# Design review: a nanobody against a Pseudomonas acyl carrier protein

Acyl carrier protein is small and acidic, and its helices set exposed aliphatic side chains among carboxylates. That mixture poses a chemical problem: a binder has to cover the greasy patches without stripping water from charges it cannot pair. Here the binder was a 122-residue nanobody and the target an acyl carrier protein from Pseudomonas.

Target sequence: MADPHSEMVIRCIVERLGLDRPPPVETRLIDLGMDSLDIVELLEDINKETGETISVKAISEGTTVSQLTALTRVQ

Starting nanobody: QVQLVETGGGLVQAGGSLRLSCAASGNVESLDIMGWYRQAPGKQRELVAAIDTGGRTVYADSVQGRFTISRDNAKNAVYLQMNSLTPEDTAVYFCNAYRFPSGNSWDFDQYWGQGTQVTVSS

Computed backbone of the complex, before any changes:
């Protein structure tokens, strides 16, 4: 069962990208077809929901959905 | 490397306007996204607005309709027109830019200015 942070992150991804269903959590963000401005917006959505301050510098071409959710749990 | 210098901050009455400017210098080729973040005392830094080289923009919900971001690609400058200001807009405003590294679409270099204070009095 996904925790509330994971569900929220996945919802932000689904809504931002207009997906029909949640992506597998091991999917890399780059493989979802996001451009650089999409990433900035996604992180702002997540930071608003969680109160975190995830920087774009924490994201790389290998970053997966599951790794992104892990960033929302720091502290 | 890239230096970002903000100007235009200051004290303004509620309902007033300010225009922030940020000029990038140094190794400025391939700056992909420029934008503005702000941080009020005791709060997290938050995105205010961002703009890419093609002119596509994003805004925080709290500023939509009141703030306008624009960009001069030839000057490597970004501007924030802030209208209908309220005391809740009081913060340090930081210019921000992202460079898209050659040969790698996702390993961003990120740069920050020193910040400029905006104070909106009631």
């Amino acid at each position: 069962m996904a925790d509330p942070h994971s569900e929220m992150v996945i919802r932000c991804i689904v809504e931002r990208l207009g997906l029909d269903r949640p992506p597998p959590v091991e999917t890399r963000l780059i493989d979802l077809g996001m451009d650089s401005l999409d990433i900035v917006e996604l992180l702002e959505d997540i930071n608003k929901e969680t109160g975190e301050t995830i920087s774009v510098k924490a994201i790389s071409e290998g970053t997966t959905v599951s790794q992104l959710t892990a960033l929302t749990r720091v502290q | 490397q890239v230096q970002l210098v903000e100007t235009g901050g200051g004290l303004v009455q509620a309902g007033g306007s300010l225009r922030l400017s940020c000029a990038a210098s140094g190794n400025v080729e391939s700056l992909d996204i420029m934008g503005w973040y702000r941080q009020a005392p005791g709060k997290q830094r938050e995105l205010v607005a961002a703009i890419d080289t093609g002119g596509r923009t994003v805004y925080a919900d709290s500023v939509q309709g009141r703030f306008t971001i624009s960009r001069d690609n030839a000057k490597n400058a970004v501007y924030l027109q802030m209208n209908s200001l309220t005391p809740e807009d009081t913060a340090v405003y930081f210019c921000n830019a992202y460079r898209f590294p050659s040969g790698n679409s996702w390993d961003f270099d990120q740069y920050w200015g020193q910040g400029t204070q905006v104070t909106v009095s009631s």

All structures and binding changes described here were computed, and none was measured. Residues are numbered sequentially along each chain, without an antibody numbering scheme. Each step mutated the template, meaning the best design up to that point, and was compared with it. The starting nanobody had no reliable modelled placement on the target.

## Hydrophobic and polar side chains in CDR1 and CDR3

Step 1 combined I33S and F108Y, and the variant's affinity was estimated to be lower than the template's. Both mutations added a hydroxyl at a hydrophobic position, in CDR1 and CDR3 respectively. Neither design settled into a dependable pose, so contacts could not explain the drop.

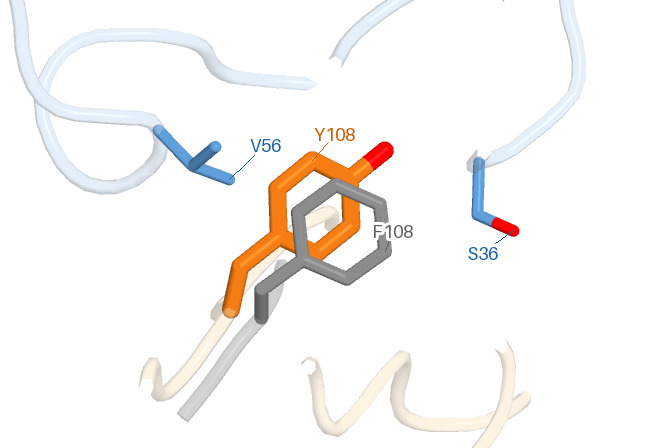
F108Y near target Ser36 and Val56, with the old side chain in gray, the new one in orange and target residues in blue. The close-ups each come from a single predicted structure, whose polar contacts are dashed; the discussion ignores those that don't recur across predictions.

In step 2, the D109L form was predicted to grip the target less tightly. Removing a CDR3 carboxylate might seem sensible against an acidic protein, but the placement stayed uncertain and gave no structural reason for the loss.

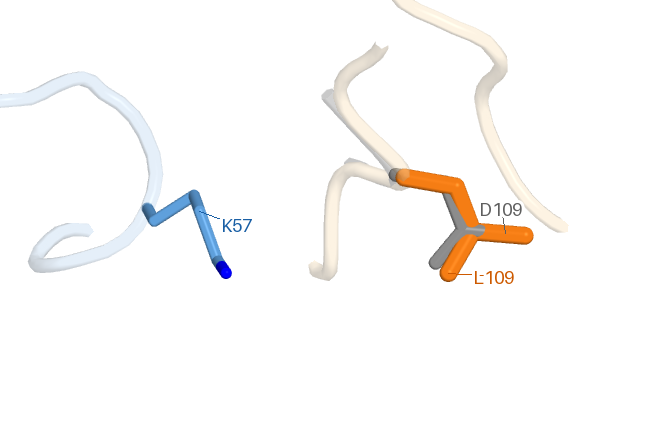
D109L beside target Lys57.

Bearing I33M and F108G in step 3, the binder was expected to bind less strongly. Methionine kept CDR1 hydrophobic, while glycine removed an entire aromatic side chain from CDR3. With no trustworthy pose, their effects could not be separated.

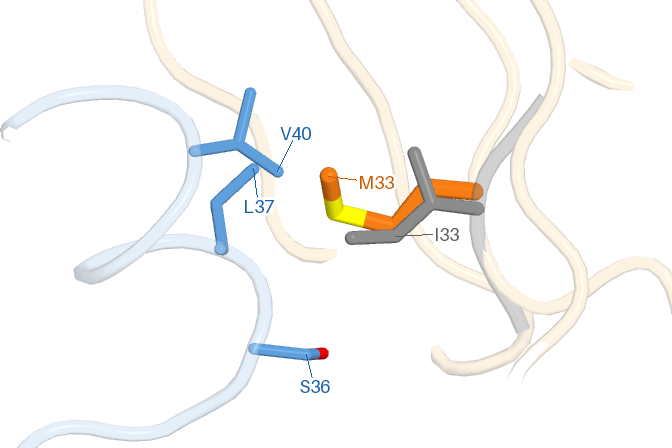
I33M with target Ser36, Leu37 and Val40.

Step 4 tried I33Y with S105L, and the prediction was again a looser binder than the template. The pair added bulk to both loops without producing a well-defined complex.

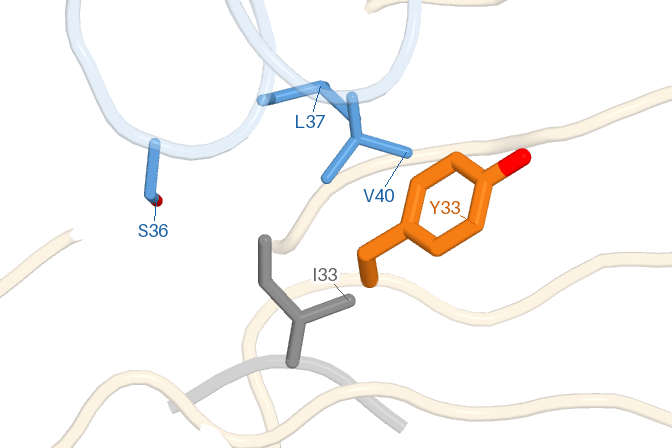
I33Y with target Ser36, Leu37 and Val40.

## CDR2 and its neighboring loops

For predicted binding, the D52I and R56N pair of step 5 was a setback. It removed a negative and a positive charge from CDR2 together. The pose remained unresolved, so neither removal could be singled out.

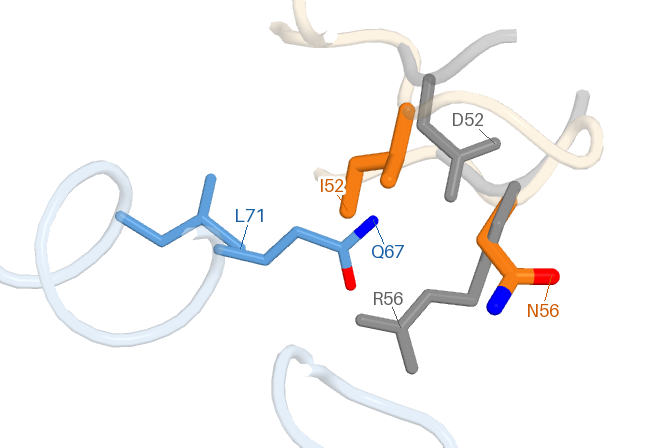
R56N and D52I with target Gln67 and Leu71, the old binder overlaid on the new pose.

In step 6, the estimated affinity of the I33Y and D52P variant fell below the template's. Proline restricts the backbone and tyrosine needs room, but no reliable pose showed whether either mattered. Every replacement of binder Ile33 so far had fared worse, though always alongside another mutation.

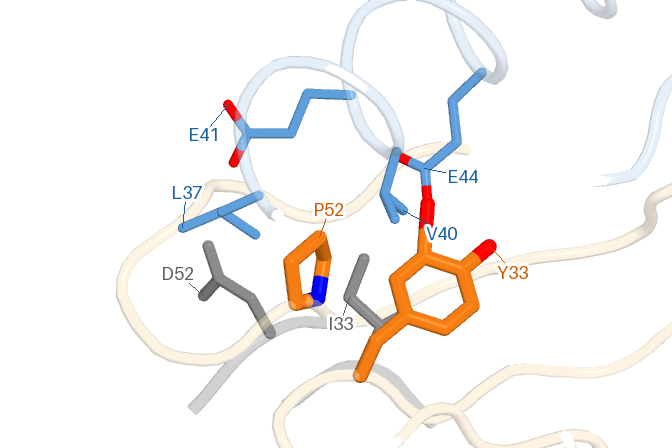
I33Y and D52P with target Leu37, Val40, Glu41 and Glu44, the old binder overlaid on the new pose.

## The tip and base of CDR3

The N104G and S105G form in step 7 was predicted to hold the target about as tightly as the template. Trading two small polar side chains for a more flexible loop left the placement uncertain. The starting sequence remained the template.

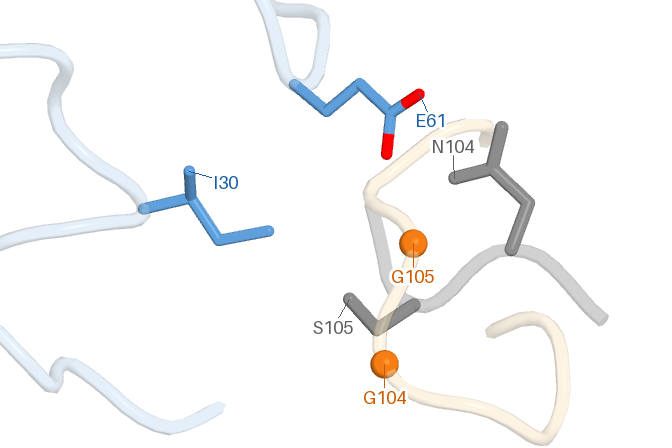
N104G and S105G near target Ile30 and Glu61.

With Q110E in step 8, the binder was predicted to bind more strongly. A credible pose appeared, in which binder Glu110 hydrogen-bonded to target Ser55 and lay against target Lys57. A carboxylate is a strong hydrogen-bond acceptor, and the nearby lysine plausibly made this loop hospitable to negative charge despite the target's overall acidity. Q110E was carried forward.

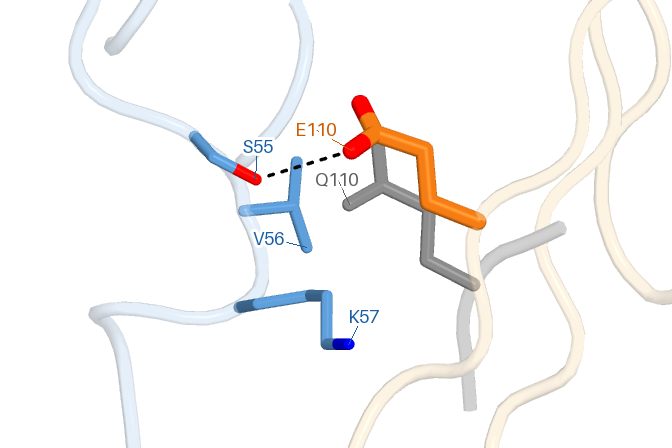
Q110E with target Ser55, Val56 and Lys57.

## CDR2, CDR3 and the target helix around Leu37

Step 9 paired V58H with W106Y and gave a binder computed to be looser than the template. In CDR2, binder Val58 had rested on target Leu37 and Glu41; histidine gained a hydrogen bond to Glu41 but left Leu37. In CDR3, binder Trp106 had covered target Ile30, Ile39, Ser60 and Glu61, whereas tyrosine reached only Glu61.

The framework shifted too. Binder Glu46 lost its salt bridge to target Lys48, while moving clear of the like charge on target Glu44, and binder Leu47 lost a backbone hydrogen bond to that glutamate. The lost hydrophobic cover was a plausible cause of the decline, and neither mutation was kept.

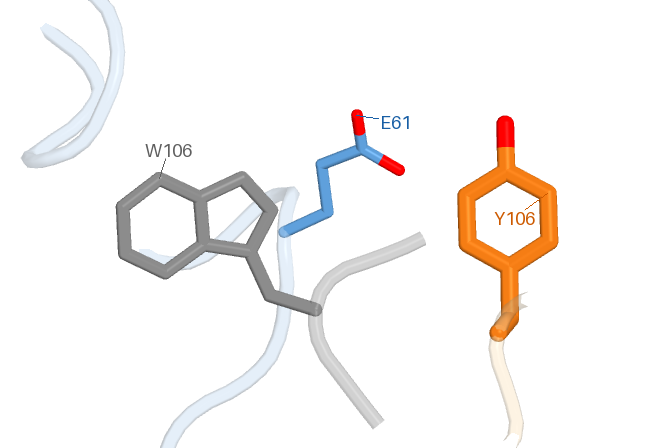
W106Y with target Glu61, the old binder overlaid on the new pose.

In terms of modelled binding, D52T with V58H in step 10 was an improvement. Binder Asp52 had sat close to target Asp35, like charge against like; threonine removed that pairing and nestled against target Leu37. Binder His58 hydrogen-bonded to target Glu41, this time while keeping contact with Leu37, and binder Trp106 extended onto target Leu29 and Ile59.

Relief of repulsion and the new hydrogen bond could both have helped. Since V58H had appeared in both a losing and a winning pair, it could not be judged alone. Both mutations entered the template.

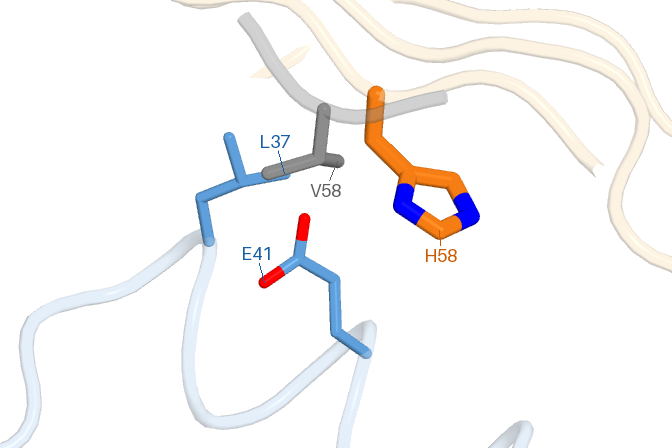
V58H with target Leu37 and Glu41.

The affinity of the T57I and Y98V variant in step 11 was estimated to be higher than the template's. Binder position 57, in CDR2, only grazed target Leu37 before and after. At the start of CDR3, binder Tyr98 had leaned on target Val40 and Val56, and valine retained only Val56.

Elsewhere, binder Ile33 now reached target Val40, binder Asn104 met target Ile30, and binder Trp106 made a backbone hydrogen bond to target Glu61. The smaller side chain at 98 may have let the loops seat more closely, although its effect was not isolated. Both mutations were adopted.

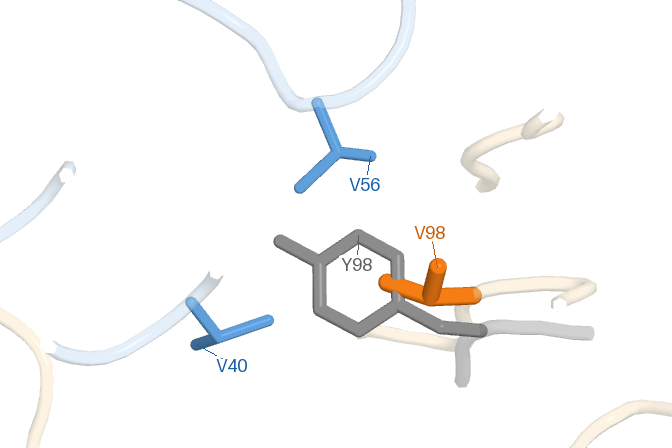
Y98V with target Val40 and Val56.

In step 12, the I57F and D109G form was expected to grip less tightly. Binder Phe57 still only skimmed target Leu37, and glycine gave up the faint contact of binder Asp109 with target Lys57. Binder His58 slipped off target Leu37, Asn104 left target Ile30, and Trp106 lost its backbone bond to target Glu61. Together with step 2, this suggested that an acid near target Lys57 was useful, though the phenylalanine may have contributed. The template stayed as it was.

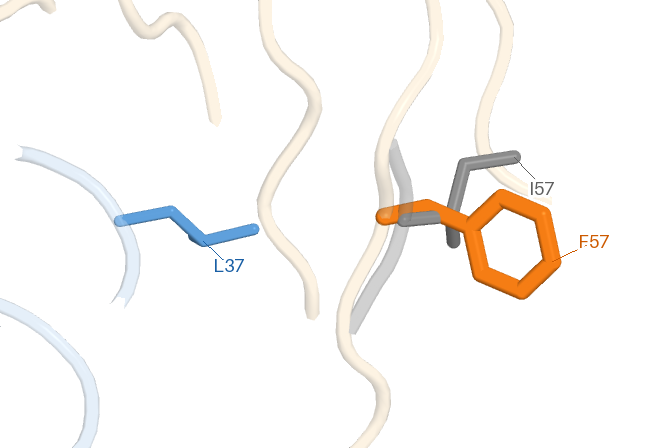
I57F beside target Leu37.

Carrying V28T and R56K in step 13, the binder had essentially unchanged predicted strength. Binder position 28, in CDR1, made no lasting target contact with either residue. Binder Arg56 had formed salt bridges to target Asp35 and Asp38 while lying across Leu37; lysine kept Asp35 and Leu37 but let go of Asp38. A positive charge on a long aliphatic stem seemed sufficient here. The pair was not retained.

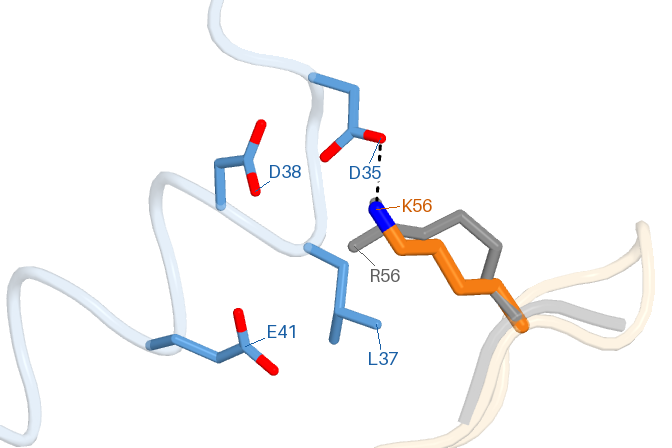
R56K with target Asp35, Leu37, Asp38 and Glu41.

## Around target Ser36 and Ile39

Step 14 introduced I33V and F100Y, and the result was likely on par with the template in the prediction. Binder Val33 kept target Ser36 and Leu37 but fell short of Val40, while binder Tyr100, in CDR3, rested on Ser36 as phenylalanine had. Binder Trp106 picked up target Met34, and binder Phe108 picked up Ser36.

The His58, Asn104 and Trp106 contacts that the binder lost in step 12 disappeared here too. Either the gains compensated, or those contacts had been a weak explanation for the earlier decline. The template was unchanged.

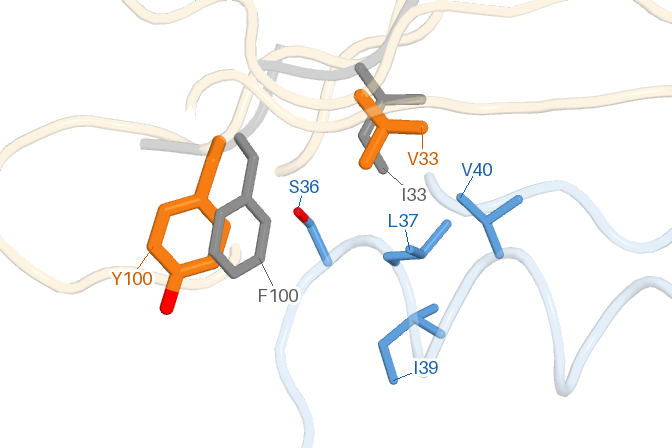
I33V and F100Y with target Ser36, Leu37, Ile39 and Val40.

For computed binding, F100I with W106F in step 15 was neither a gain nor a loss. Binder Ile100 still touched target Ser36. Binder Phe106 covered the same target residues as tryptophan (Leu29, Ile30, Ile39, Ile59, Ser60 and Glu61), without the backbone hydrogen bond. Binder Ile33 lost target Val40, and Asn104 lost target Ile30.

The patch apparently needed a nonpolar ring more than the indole itself. Tyrosine's hydroxyl may have suited it poorly in step 9, though that variant had a different template and partner mutation. Neither change was kept.

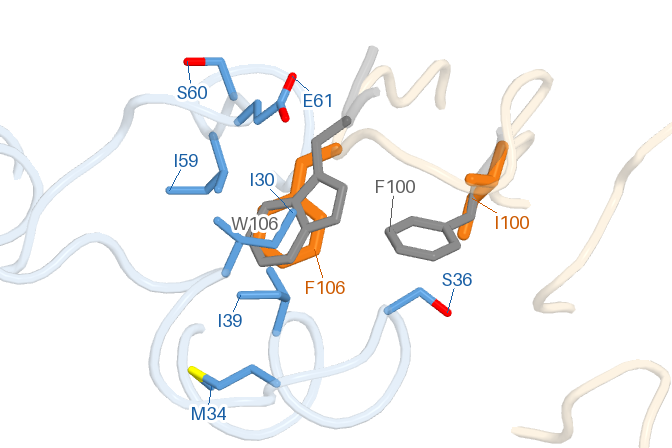
W106F and F100I with target Ile30, Met34, Ser36, Ile39, Ile59, Ser60 and Glu61.

In step 16, the D32Y variant's affinity was estimated to be far lower than the template's. Binder Asp32, in CDR1, had hydrogen-bonded to target Ser36, and with tyrosine there the complex no longer had a dependable pose. This single mutation marked position 32 as sensitive, probably because the hydrogen bond was lost, the ring did not fit, or both.

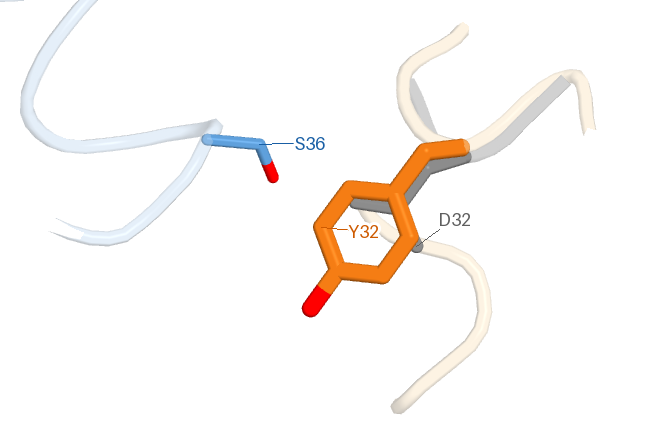
D32Y with target Ser36, the variant overlaid on the template's pose.

The D32F and F108L form in step 17 was predicted to grip far less tightly. Phenylalanine could not reproduce the hydrogen bond to target Ser36, and leucine replaced a binder ring that had sat against target Ile39, Val56 and Ile59. The pose again became unreliable. An aromatic residue at 32 could have accounted for this alone, so the cost of F108L remained unknown. Binder Asp32 and Phe108 stayed.

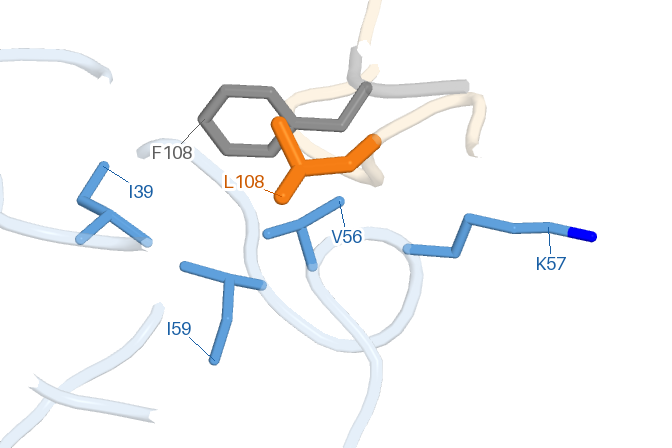
F108L with target Ile39, Val56, Lys57 and Ile59, the variant overlaid on the template's pose.

## The CDR3 base and CDR1

With E110M in step 18, the binder was expected to bind less strongly. Methionine lay along target Val56 and Lys57 as glutamate had, but lost the hydrogen bond to target Ser55. Binder Gln44 also lost its hydrogen bond to the backbone of target Asn47, and binder Val98 left target Val56. Glutamate had now outperformed both glutamine and methionine in single mutations, which pointed to the carboxylate itself. It was retained.

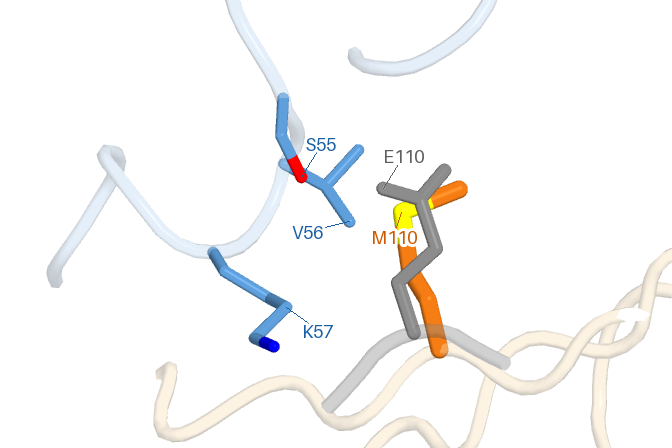
E110M with target Ser55, Val56 and Lys57.

Step 19 tested L31I, and predicted binding was about level with the template's. Neither isomer made a persistent target contact from this CDR1 position, consistent with the lack of effect. Leucine was kept.

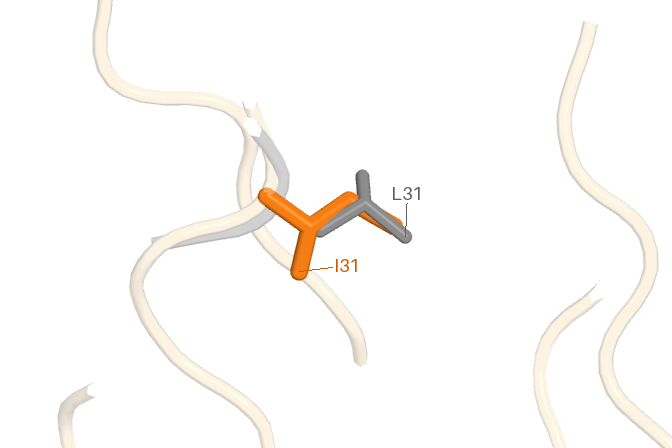
L31I, with no target residue close enough to be drawn.

## The resulting interface

The best design overall was the template from step 11, carrying D52T, T57I, V58H, Y98V and Q110E. Its predicted binding was far better than the starting nanobody's, although the modelled interface was only moderately certain.

Final nanobody: QVQLVETGGGLVQAGGSLRLSCAASGNVESLDIMGWYRQAPGKQRELVAAITTGGRIHYADSVQGRFTISRDNAKNAVYLQMNSLTPEDTAVYFCNAVRFPSGNSWDFDEYWGQGTQVTVSS

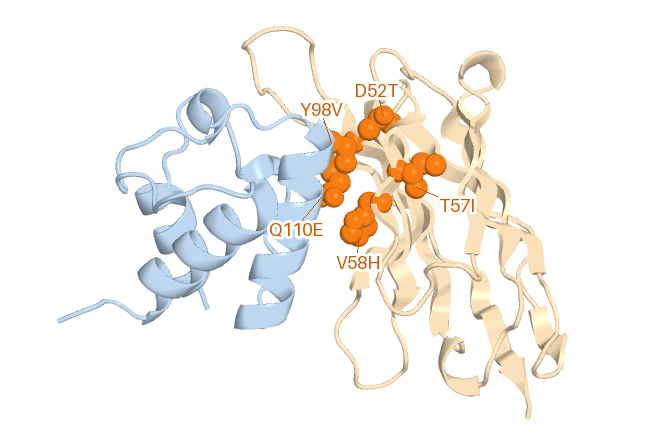
The whole final complex, with the target in pale blue, the binder in pale orange and side chains that differ from the start as orange spheres.

## What this target wants from a binder

The predictions most clearly favored two acids on the binder: Asp32 bonding to target Ser36, and Glu110 bonding to target Ser55 beside Lys57. Between them, CDR3 supplied hydrophobic cover. Tryptophan or phenylalanine at binder position 106 suited the patch around target Leu29, Ile30, Ile39 and Ile59. Binder Phe108 covered target Ile39, Val56 and Ile59, though it was never mutated alone.

Along the helix bearing target Leu37, the models favored a branched aliphatic residue at binder position 33 and arginine or lysine at 56, facing target Asp35. They also favored binder Thr52 together with His58, which bonded to target Glu41, and Val98 together with Ile57. Binder position 100 accepted aromatic or aliphatic side chains, and positions 28 and 31 tolerated conservative changes. The binder's framework took part as well, with Gln44 bonding to the backbone of target Asn47 and Glu52, Glu46 pairing with target Lys48, and Leu47 meeting target Glu44.

The predictions argued against an aromatic ring at binder position 32 and a neutral residue at 110. More tentatively, they disfavored tyrosine at 106, removal of binder Asp109, and an acid at 52 next to target Asp35. Charge was best chosen to match each local patch, even on a target that was acidic overall.